Substitutions in an antibody Fv directed against ribosomal protein uL10

The target was uL10, a protein of the large ribosomal subunit, from Alphaproteobacteria. Its site combined strands, loops and flanking helices, with hydrophobic side chains lying among charged ones.

Target sequence: MDRSQKTELVSHMREALQQAKVVVVTQQLGLSVAEATTLRRQMREAQAEFKVLKNTLAQIAVKDTPLEGMSSLFKGPTAIAFSQDPVGAAKAAAKFAEKNDKLVIIGGFMDGQLLSPAAVKALATLPSLDELRSTLIALVMAPATKLAILAKEPAARLARVLSAKGAV

Starting Fv: VH: QVQLVQSGAEVKKPGASVKVSCKASGYTFTDDVIHWVRQAPGQGLEWVGWINPENGDTFYAQKFRGRVTMTRDTSISTAYMELSRLRSDDTAVYYCARMEYKDHYVDLDYWGRGTLVTVSS VL: QAVLTQPPSVSGAPGQRVTISCTGSSSNIGAGGRVHWYQQLPGTAPKLLIYGNDERPSGVPDRFSGSKSGTSASLAITGLQAEDEADYYCQSREDGSVGEVFGGGTQLTVL

Predicted starting complex, target first:
């Protein structure tokens, strides 16, 4: 990859990461091509992106942004999963790691806060935004006030509350 | 049949470096990570680090960062571990071991016979 | 001090059952870290004995078994035989790391 291509990649990553609701950092121990293909498909199904990025480029991508606190996670052979769904990247990463010890969740970042591996795994147990919307449709007989509150509640705020309770 | 053949014993003085080799056969060398584990005389096993032969990625135990370098030569299916600035407490048998992936788990299923490195003044 | 703690030695008579403990913490075994066991006969390299907490590789007798509960794991050997005299090591992983951690080892003596 030449200098111009590295600059474009870093710029794209800076924008994508700042728009993400959750960022998950993983390490891998020699995933096969088939396993990597499966992981990327599972990420797409969760509406998450998965990128292998040199640690130096990842550090540049988060420098001077609200995500700078995650620089400490970029050690060893890392890859980054991120999504606008507040749990999508965590769900996909945790699902794959549960079935394959070659992938290890190192930590994550959400709404200005570093997440431990345990916090990312706890976040992965929460319903996705699509799952919450499906549940709301099934509750069509629920009181209008309750349904309106659920539909307006930001998923990131709900995930932080539930994640904080999991950590206690 | 999987085999990991290691280089012979080494005697070194403090401050020197040693490079131990591990030649793999009986499987596709680039498919599996190689771990290095050492054992001082009369002591237990101590993990040193691993190398992925496919791309050269490494991960080292904190104790050895800055002194250990792991490399490989895929053309001869050989992994290497080099330890610098040797001290007397680096005297140990150094093992290479293949990381197996089976039933969702990773473990060290096949080990070399070990290379004794003696550091004495 | 070892991250995974094993008794330094255990002993048993032929035919008896012995167990070897591997005590970890909430940051490794307790966080879902898998436990693997290795047998090291005198003068030889370690050999995989148990993987994935309780799975036996082909060629390992069924008198060897592993288990994990909470923050600890255990290796059980039934029908103890003279050839079981060896050092035994547990291995696991810290949560959030691709590195490995070994227990301090247990010397098994067959009386």
């Amino acid at each position: 990859m030449d200098r111009s291509q590295k600059t474009e990649l870093v710029s794209h990553m800076r924008e994508a990461l700042q728009q993400a609701k959750v960022v998950v950092v993983t390490q891998q121990l020699g995933l096969s091509v088939a396993e990597a293909t499966t992981l990327r498909r599972q990420m797409r199904e969760a509406q998450a992106e998965f990128k292998v990025l040199k640690n130096t480029l990842a550090q540049i991508a988060v420098k001077d942004t609200p995500l700078e606190g995650m620089s400490s996670l970029f050690k060893g052979p890392t890859a980054i999963a991120f999504s606008q769904d507040p749990v999508g990247a965590a769900k996909a990463a945790a699902k794959f790691a549960e079935k394959n010890d070659k992938l290890v969740i190192i930590g994550g970042f959400m709404d200005g806060q570093l997440l431990s591996p345990a916090a990312v795994k706890a976040l992965a147990t929460l319903p996705s935004l699509d799952e919450l919307r499906s549940t709301l449709i099934a509750l069509v007989m629920a009181p209008a006030t309750k349904l309106a509150i659920l539909a307006k509640e930001p998923a990131a705020r709900l995930a932080r509350v539930l994640s904080a309770k999991g950590a206690v | 049949q999987v085999q990991l053949v290691q280089s012979g014993a080494e005697v070194k003085k403090p401050g020197a470096s040693v490079k131990v080799s591990c030649k793999a056969s009986g499987y596709t060398f680039t498919d599996d990570v190689i771990h290095w584990v050492r054992q001082a005389p009369g002591q237990g096993l101590e993990w040193v680090g691993w190398i992925n032969p496919e791309n050269g990625d490494t991960f080292y135990a904190q104790k050895f960062r800055g002194r250990v370098t792991m490399t490989r030569d895929t053309s001869i299916s050989t992994a290497y571990m080099e330890l610098s600035r040797l001290r007397s407490d680096d005297t140990a048998v150094y093992y290479c071991a293949r990381m197996e992936y089976k039933d969702h788990y990773v473990d060290l299923d096949y080990w070399g016979r070990g290379t004794l490195v003696t550091v004495s003044s | 001090q070892a991250v995974l703690t094993q008794p330094p030695s255990v002993s048993g008579a032929p035919g008896q059952r012995v167990t070897i403990s591997c005590t970890g913490s909430s940051s490794n075994i307790g966080a879902g870290g898998r436990v693997h066991w290795y047998q090291q006969l005198p003068g030889t390299a370690p050999k995989l004995l148990i993987y994935g907490n309780d799975e036996r590789p082909s060629g390992v007798p069924d008198r060897f078994s592993g288990s994990k509960s909470g923050t600890s794991a255990s290796l059980a050997i039934t029908g103890l035989q003279a050839e079981d005299e060896a050092d035994y090591y547990c291995q696991s992983r810290e949560d959030g790391s691709v590195g490995e951690v070994f227990g301090g080892g247990t010397q098994l003596t067959v009386l």

Residues were numbered sequentially along each chain. The site included target Q27, L29 and V104 on strands, P77 and N100 to K102 in loops, and K99 and K121 in helices. All structures and changes in binding were computed, and none was measured experimentally. Each variant was made from and compared with the best design to that point, called the working design.

Heavy-chain V106G caused a large predicted loss. The valine, in CDR-H3, had rested against target D101, and with glycine the Fv could not be placed reliably. Removing the side chain may have both left a gap and loosened the loop.

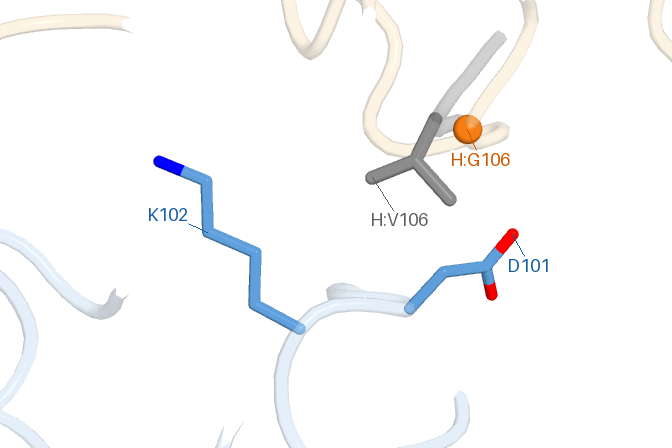
Heavy-chain V106G near target D101 and K102, with the old side chain in gray, the new in orange and target residues in blue. Each close-up shows one of several predicted models, with close polar atoms joined by dashes; some don't hold up in repeat predictions, and the text doesn't count them.

Light-chain E100Q gave a better predicted binder and became the working design. The CDR-L3 glutamate had made no consistent contact, whereas glutamine grazed target L29, where a neutral amide was perhaps easier to accommodate than a charge. Heavy-chain Y101 also shifted from target N100 to S32, and heavy-chain H104 moved its hydrogen bond from the target K99 backbone to E35.

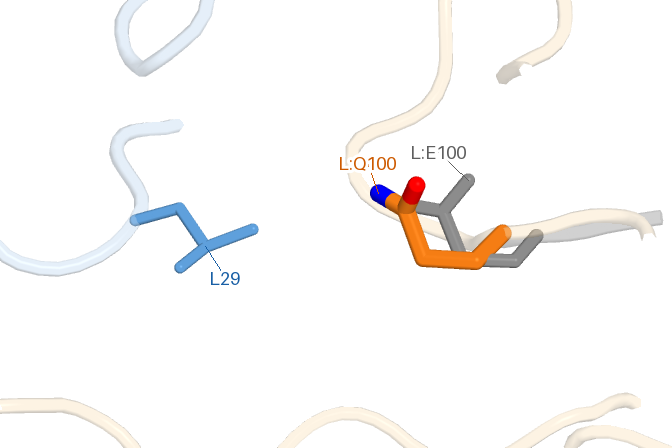
Light-chain E100Q beside target L29.

Heavy-chain F59L left predicted binding essentially unchanged and was not kept. The CDR-H2 phenylalanine had only brushed target Q27, G76 and P77. Leucine, also hydrophobic, retained light contact with Q27 and G76, which apparently sufficed.

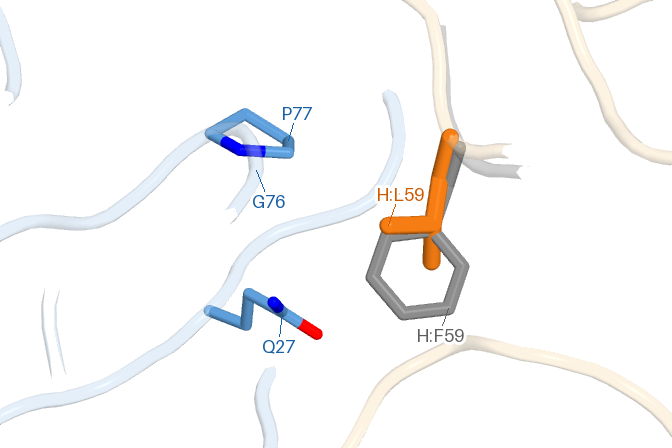
Heavy-chain F59L with target Q27, G76 and P77.

Heavy-chain W50F + E54R produced a predicted gain, and both CDR-H2 substitutions were carried forward. The smaller phenylalanine ring lay against target L29 and P77, as tryptophan had. Arginine formed a hydrogen bond to the backbone of target L31, whereas glutamate had lacked a stable partner. Heavy-chain Y101 returned to target N100, while heavy-chain V33 left target L29. Neither substitution could be credited alone.

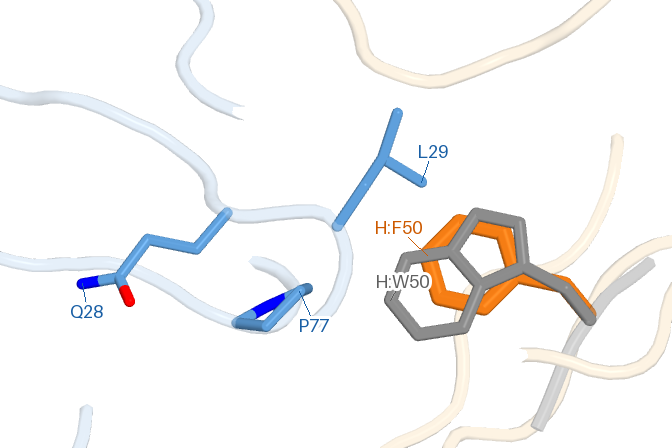
Heavy-chain W50F with target Q28, L29 and P77.

Heavy-chain R54L + light-chain D95E made little predicted difference and was set aside. Leucine gave up the hydrogen bond to target L31, suggesting that this bond was dispensable. In CDR-L3, the longer glutamate preserved the aspartate's salt bridge with target K121 and its contact with P117.

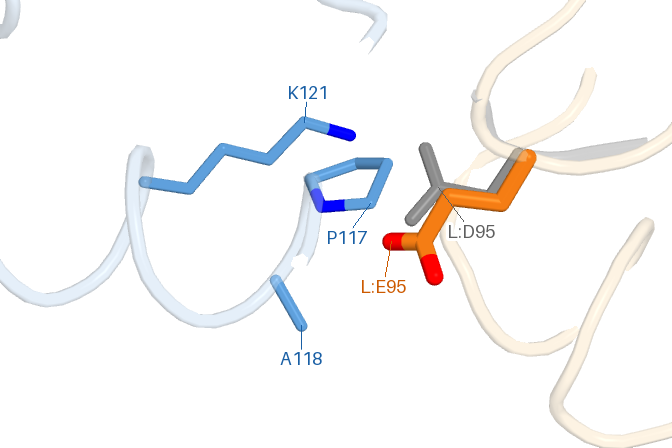
Light-chain D95E with target P117, A118 and K121.

Heavy-chain H104K + V106S was predicted to bind about as well as the working design, which was retained. Lysine kept the main-chain hydrogen bond between CDR-H3 and target D101, but leaned on N100 instead of K99. Serine lost the valine's packing against target D101 and only skimmed L29. Valine thus seemed replaceable by a small side chain, although the lysine may have offset a cost.

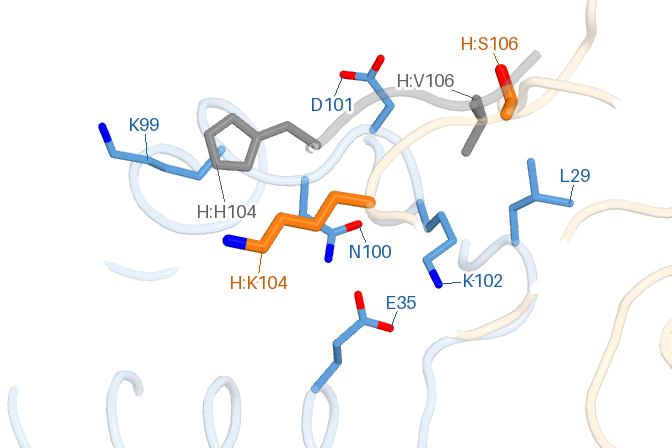
Heavy-chain H104K + V106S with target L29, E35 and K99 to K102.

Heavy-chain D57W was a poorer predicted binder and was dropped. Tryptophan maintained this CDR-H2 position's contact with target P77 and also reached V52. However, heavy-chain Y101 lost its hydrogen bond to target N100 and its packing against N100 and K102, as CDR-H3 formed other hydrogen bonds to K102 and E35. The bulky ring may have displaced the Fv unfavorably.

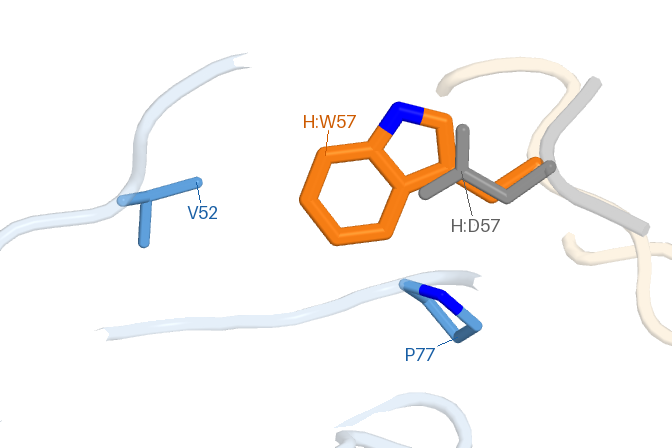
Heavy-chain D57W with target V52 and P77.

Heavy-chain F59H + light-chain S97G led to a large predicted loss. Phenylalanine had by now settled against target G76 and P77, but the more polar histidine met only P77. Heavy-chain D57 and Y101 lost contact with target P77 and N100, respectively. In CDR-L3, glycine brushed target Q27, V104 and I106 just as serine had. Added loop flexibility may have contributed, but the contacts did not explain the size of the loss.

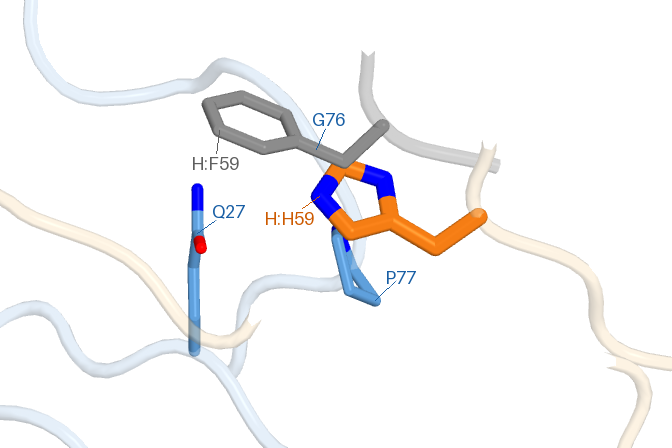
Heavy-chain F59H with target Q27, G76 and P77.

With heavy-chain M99F + V106R, the Fv was a much poorer predicted binder. These CDR-H3 residues had lain against target L29 and D101, respectively, and the variant yielded no dependable model of the complex. Although arginine could in principle pair with aspartate, either it or the rigid phenylalanine may have been too bulky.

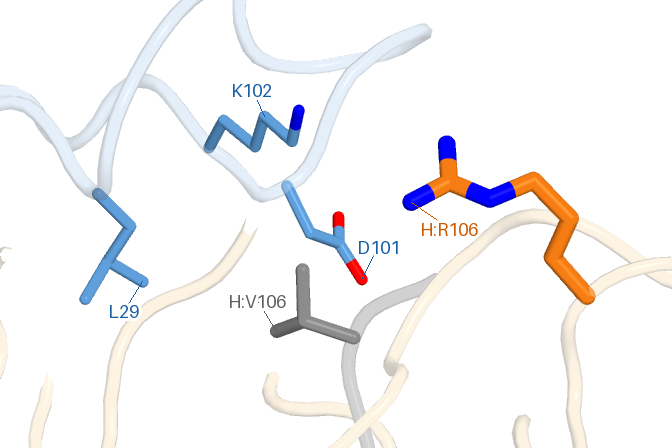
Heavy-chain V106R, laid onto the earlier design's pose, with target L29, D101 and K102.

Heavy-chain H104K + light-chain G33Q brought a predicted gain and became the working design. Like histidine, lysine lay against target K99 and kept the main-chain bond to D101. In CDR-L1, glutamine lightly touched target K121, where glycine had made no lasting contact, while light-chain R93 drew away from target V104. These small changes did not clearly explain the gain, and neither substitution was tested alone.

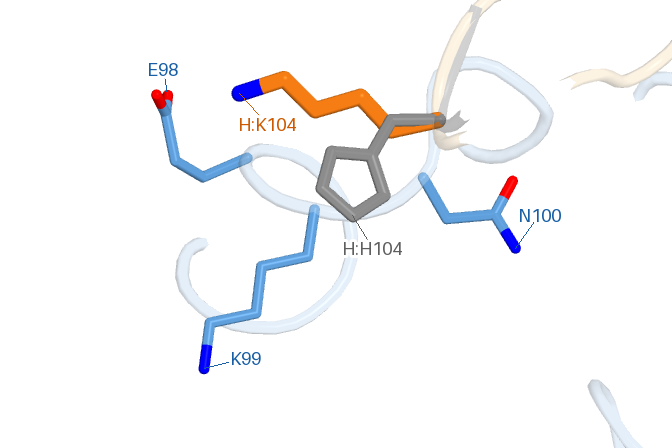
Heavy-chain H104K with target E98, K99 and N100.

Heavy-chain Y101A + light-chain V98I was neutral in the prediction and was not adopted. Alanine gave up the CDR-H3 tyrosine's packing and its bond to target N100, but formed a backbone hydrogen bond to K102, as did heavy-chain D103. In CDR-L3, isoleucine kept the contacts with target Q27, L29 and V104 and added P77, but lost a backbone hydrogen bond to Q27. The gains and losses may have cancelled.

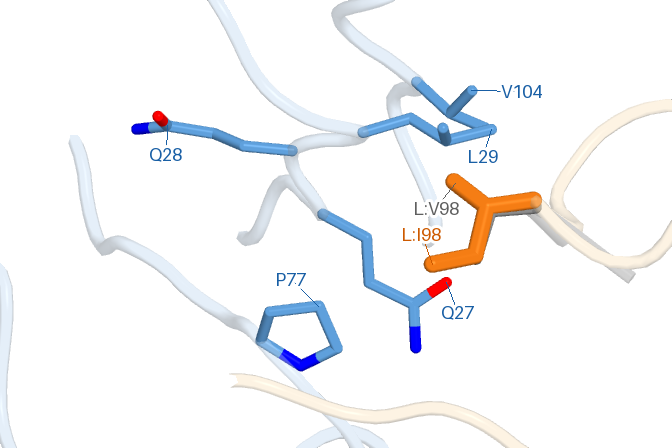
Light-chain V98I with target Q27, Q28, L29, P77 and V104.

Light-chain D95E + Q100A resulted in a large predicted loss. Glutamate kept the salt bridge with target K121 and added contact with P117, but alanine no longer reached L29. Hydrogen bonds from light-chain R93 to the target D101 backbone and from light-chain V98 to target Q27 also disappeared. Because D95E had been tolerated in another pairing, Q100A was the likelier cause, perhaps because glutamine supported the shape of CDR-L3.

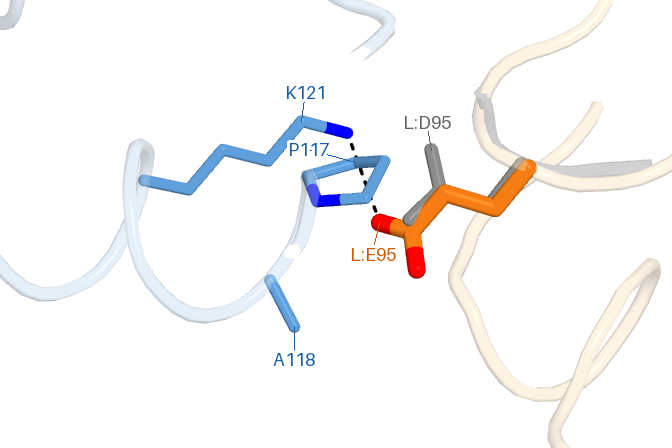
Light-chain D95E beside target P117, A118 and K121.

Light-chain R34W + Q100L gave a far poorer predicted binder, for which no reliable binding orientation emerged. The CDR-L1 arginine had formed a salt bridge with target D101, which tryptophan could not supply, and leucine removed the amide near target L29. Either change could have been responsible.

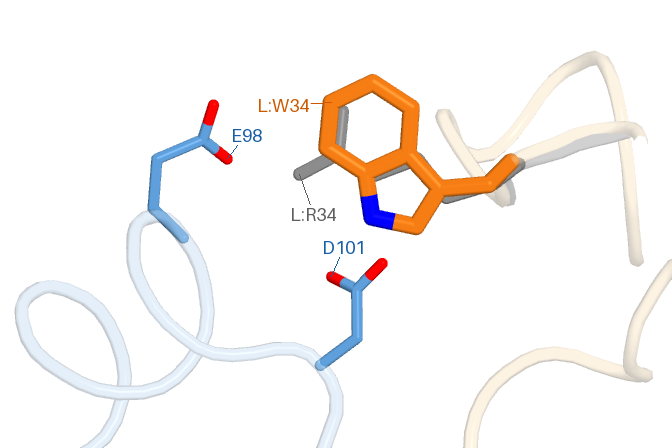
Light-chain R34W, laid onto the earlier design's pose, with target E98 and D101.

Light-chain V98T produced no appreciable predicted change, and valine was kept. Threonine, similar in shape, preserved the packing against target Q27, L29 and V104 and the backbone bond to Q27. Its hydroxyl added a hydrogen bond to Q27, but shape appeared to matter more here.

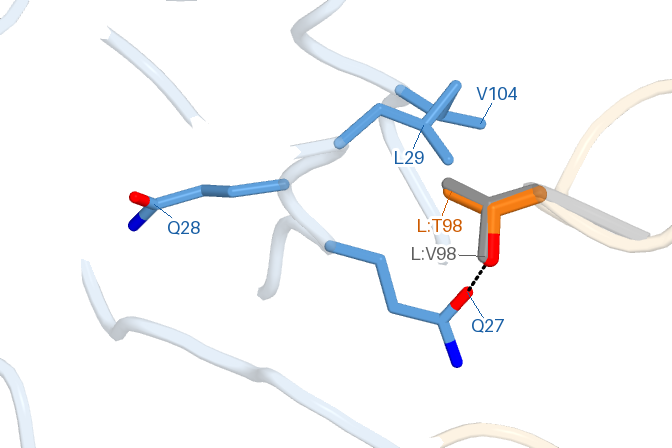
Light-chain V98T with target Q27, Q28, L29 and V104.

Heavy-chain F50Y + light-chain V98K incurred a large predicted loss, and the complex could not be modelled with confidence. Both original residues had packed against target L29. A long, charged lysine probably suited this hydrophobic patch poorly, although the tyrosine hydroxyl may also have interfered.

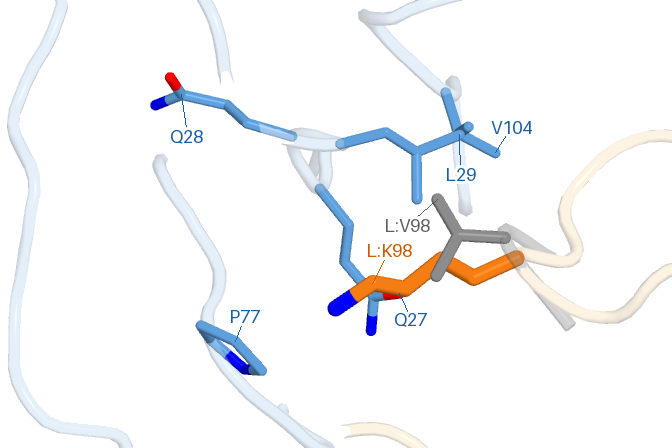
Light-chain V98K, laid onto the earlier design's pose, with target Q27, L29, P77 and V104.

The best design overall carried heavy-chain W50F + E54R + H104K and light-chain G33Q + E100Q. It was a far better predicted binder than the starting Fv, with a confidently modelled interface.

Final Fv: VH: QVQLVQSGAEVKKPGASVKVSCKASGYTFTDDVIHWVRQAPGQGLEWVGFINPRNGDTFYAQKFRGRVTMTRDTSISTAYMELSRLRSDDTAVYYCARMEYKDKYVDLDYWGRGTLVTVSS VL: QAVLTQPPSVSGAPGQRVTISCTGSSSNIGAGQRVHWYQQLPGTAPKLLIYGNDERPSGVPDRFSGSKSGTSASLAITGLQAEDEADYYCQSREDGSVGQVFGGGTQLTVL

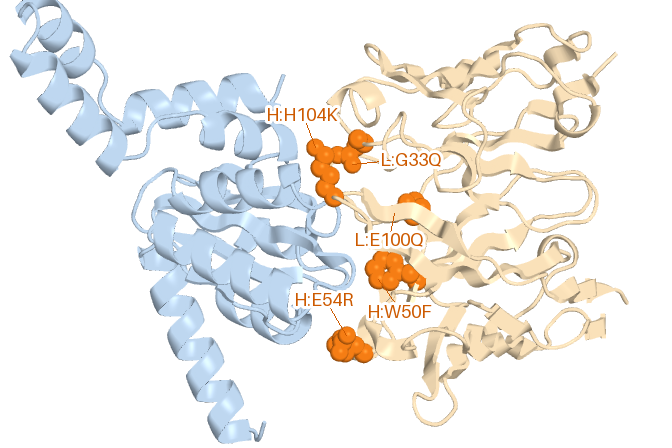
The final complex, with the target in pale blue, the Fv in pale orange and side chains differing from the start as orange spheres.

The predictions favored close, uncharged packing around target L29, P77 and V104, supplied by heavy-chain F50, F59 and M99 and by a compact branched residue at light-chain 98, whether valine, isoleucine or threonine. Nearby, they preferred glutamine at light-chain 100 and aspartate over tryptophan at heavy-chain 57. The favored designs paired light-chain R34 with target D101 and an acidic residue at light-chain 95 with target K121. They also held target D101 through packing from heavy-chain V106 and hydrogen bonds to its backbone from heavy-chain K104 and light-chain R93.

The predictions disfavored glycine at heavy-chain 106. Less certainly, since the evidence came from paired substitutions, they argued against crowding heavy-chain 99 and 106, placing charge at light-chain 98, replacing light-chain R34, or combining histidine at heavy-chain 59 with glycine at light-chain 97. Added contacts alone did not ensure a predicted gain.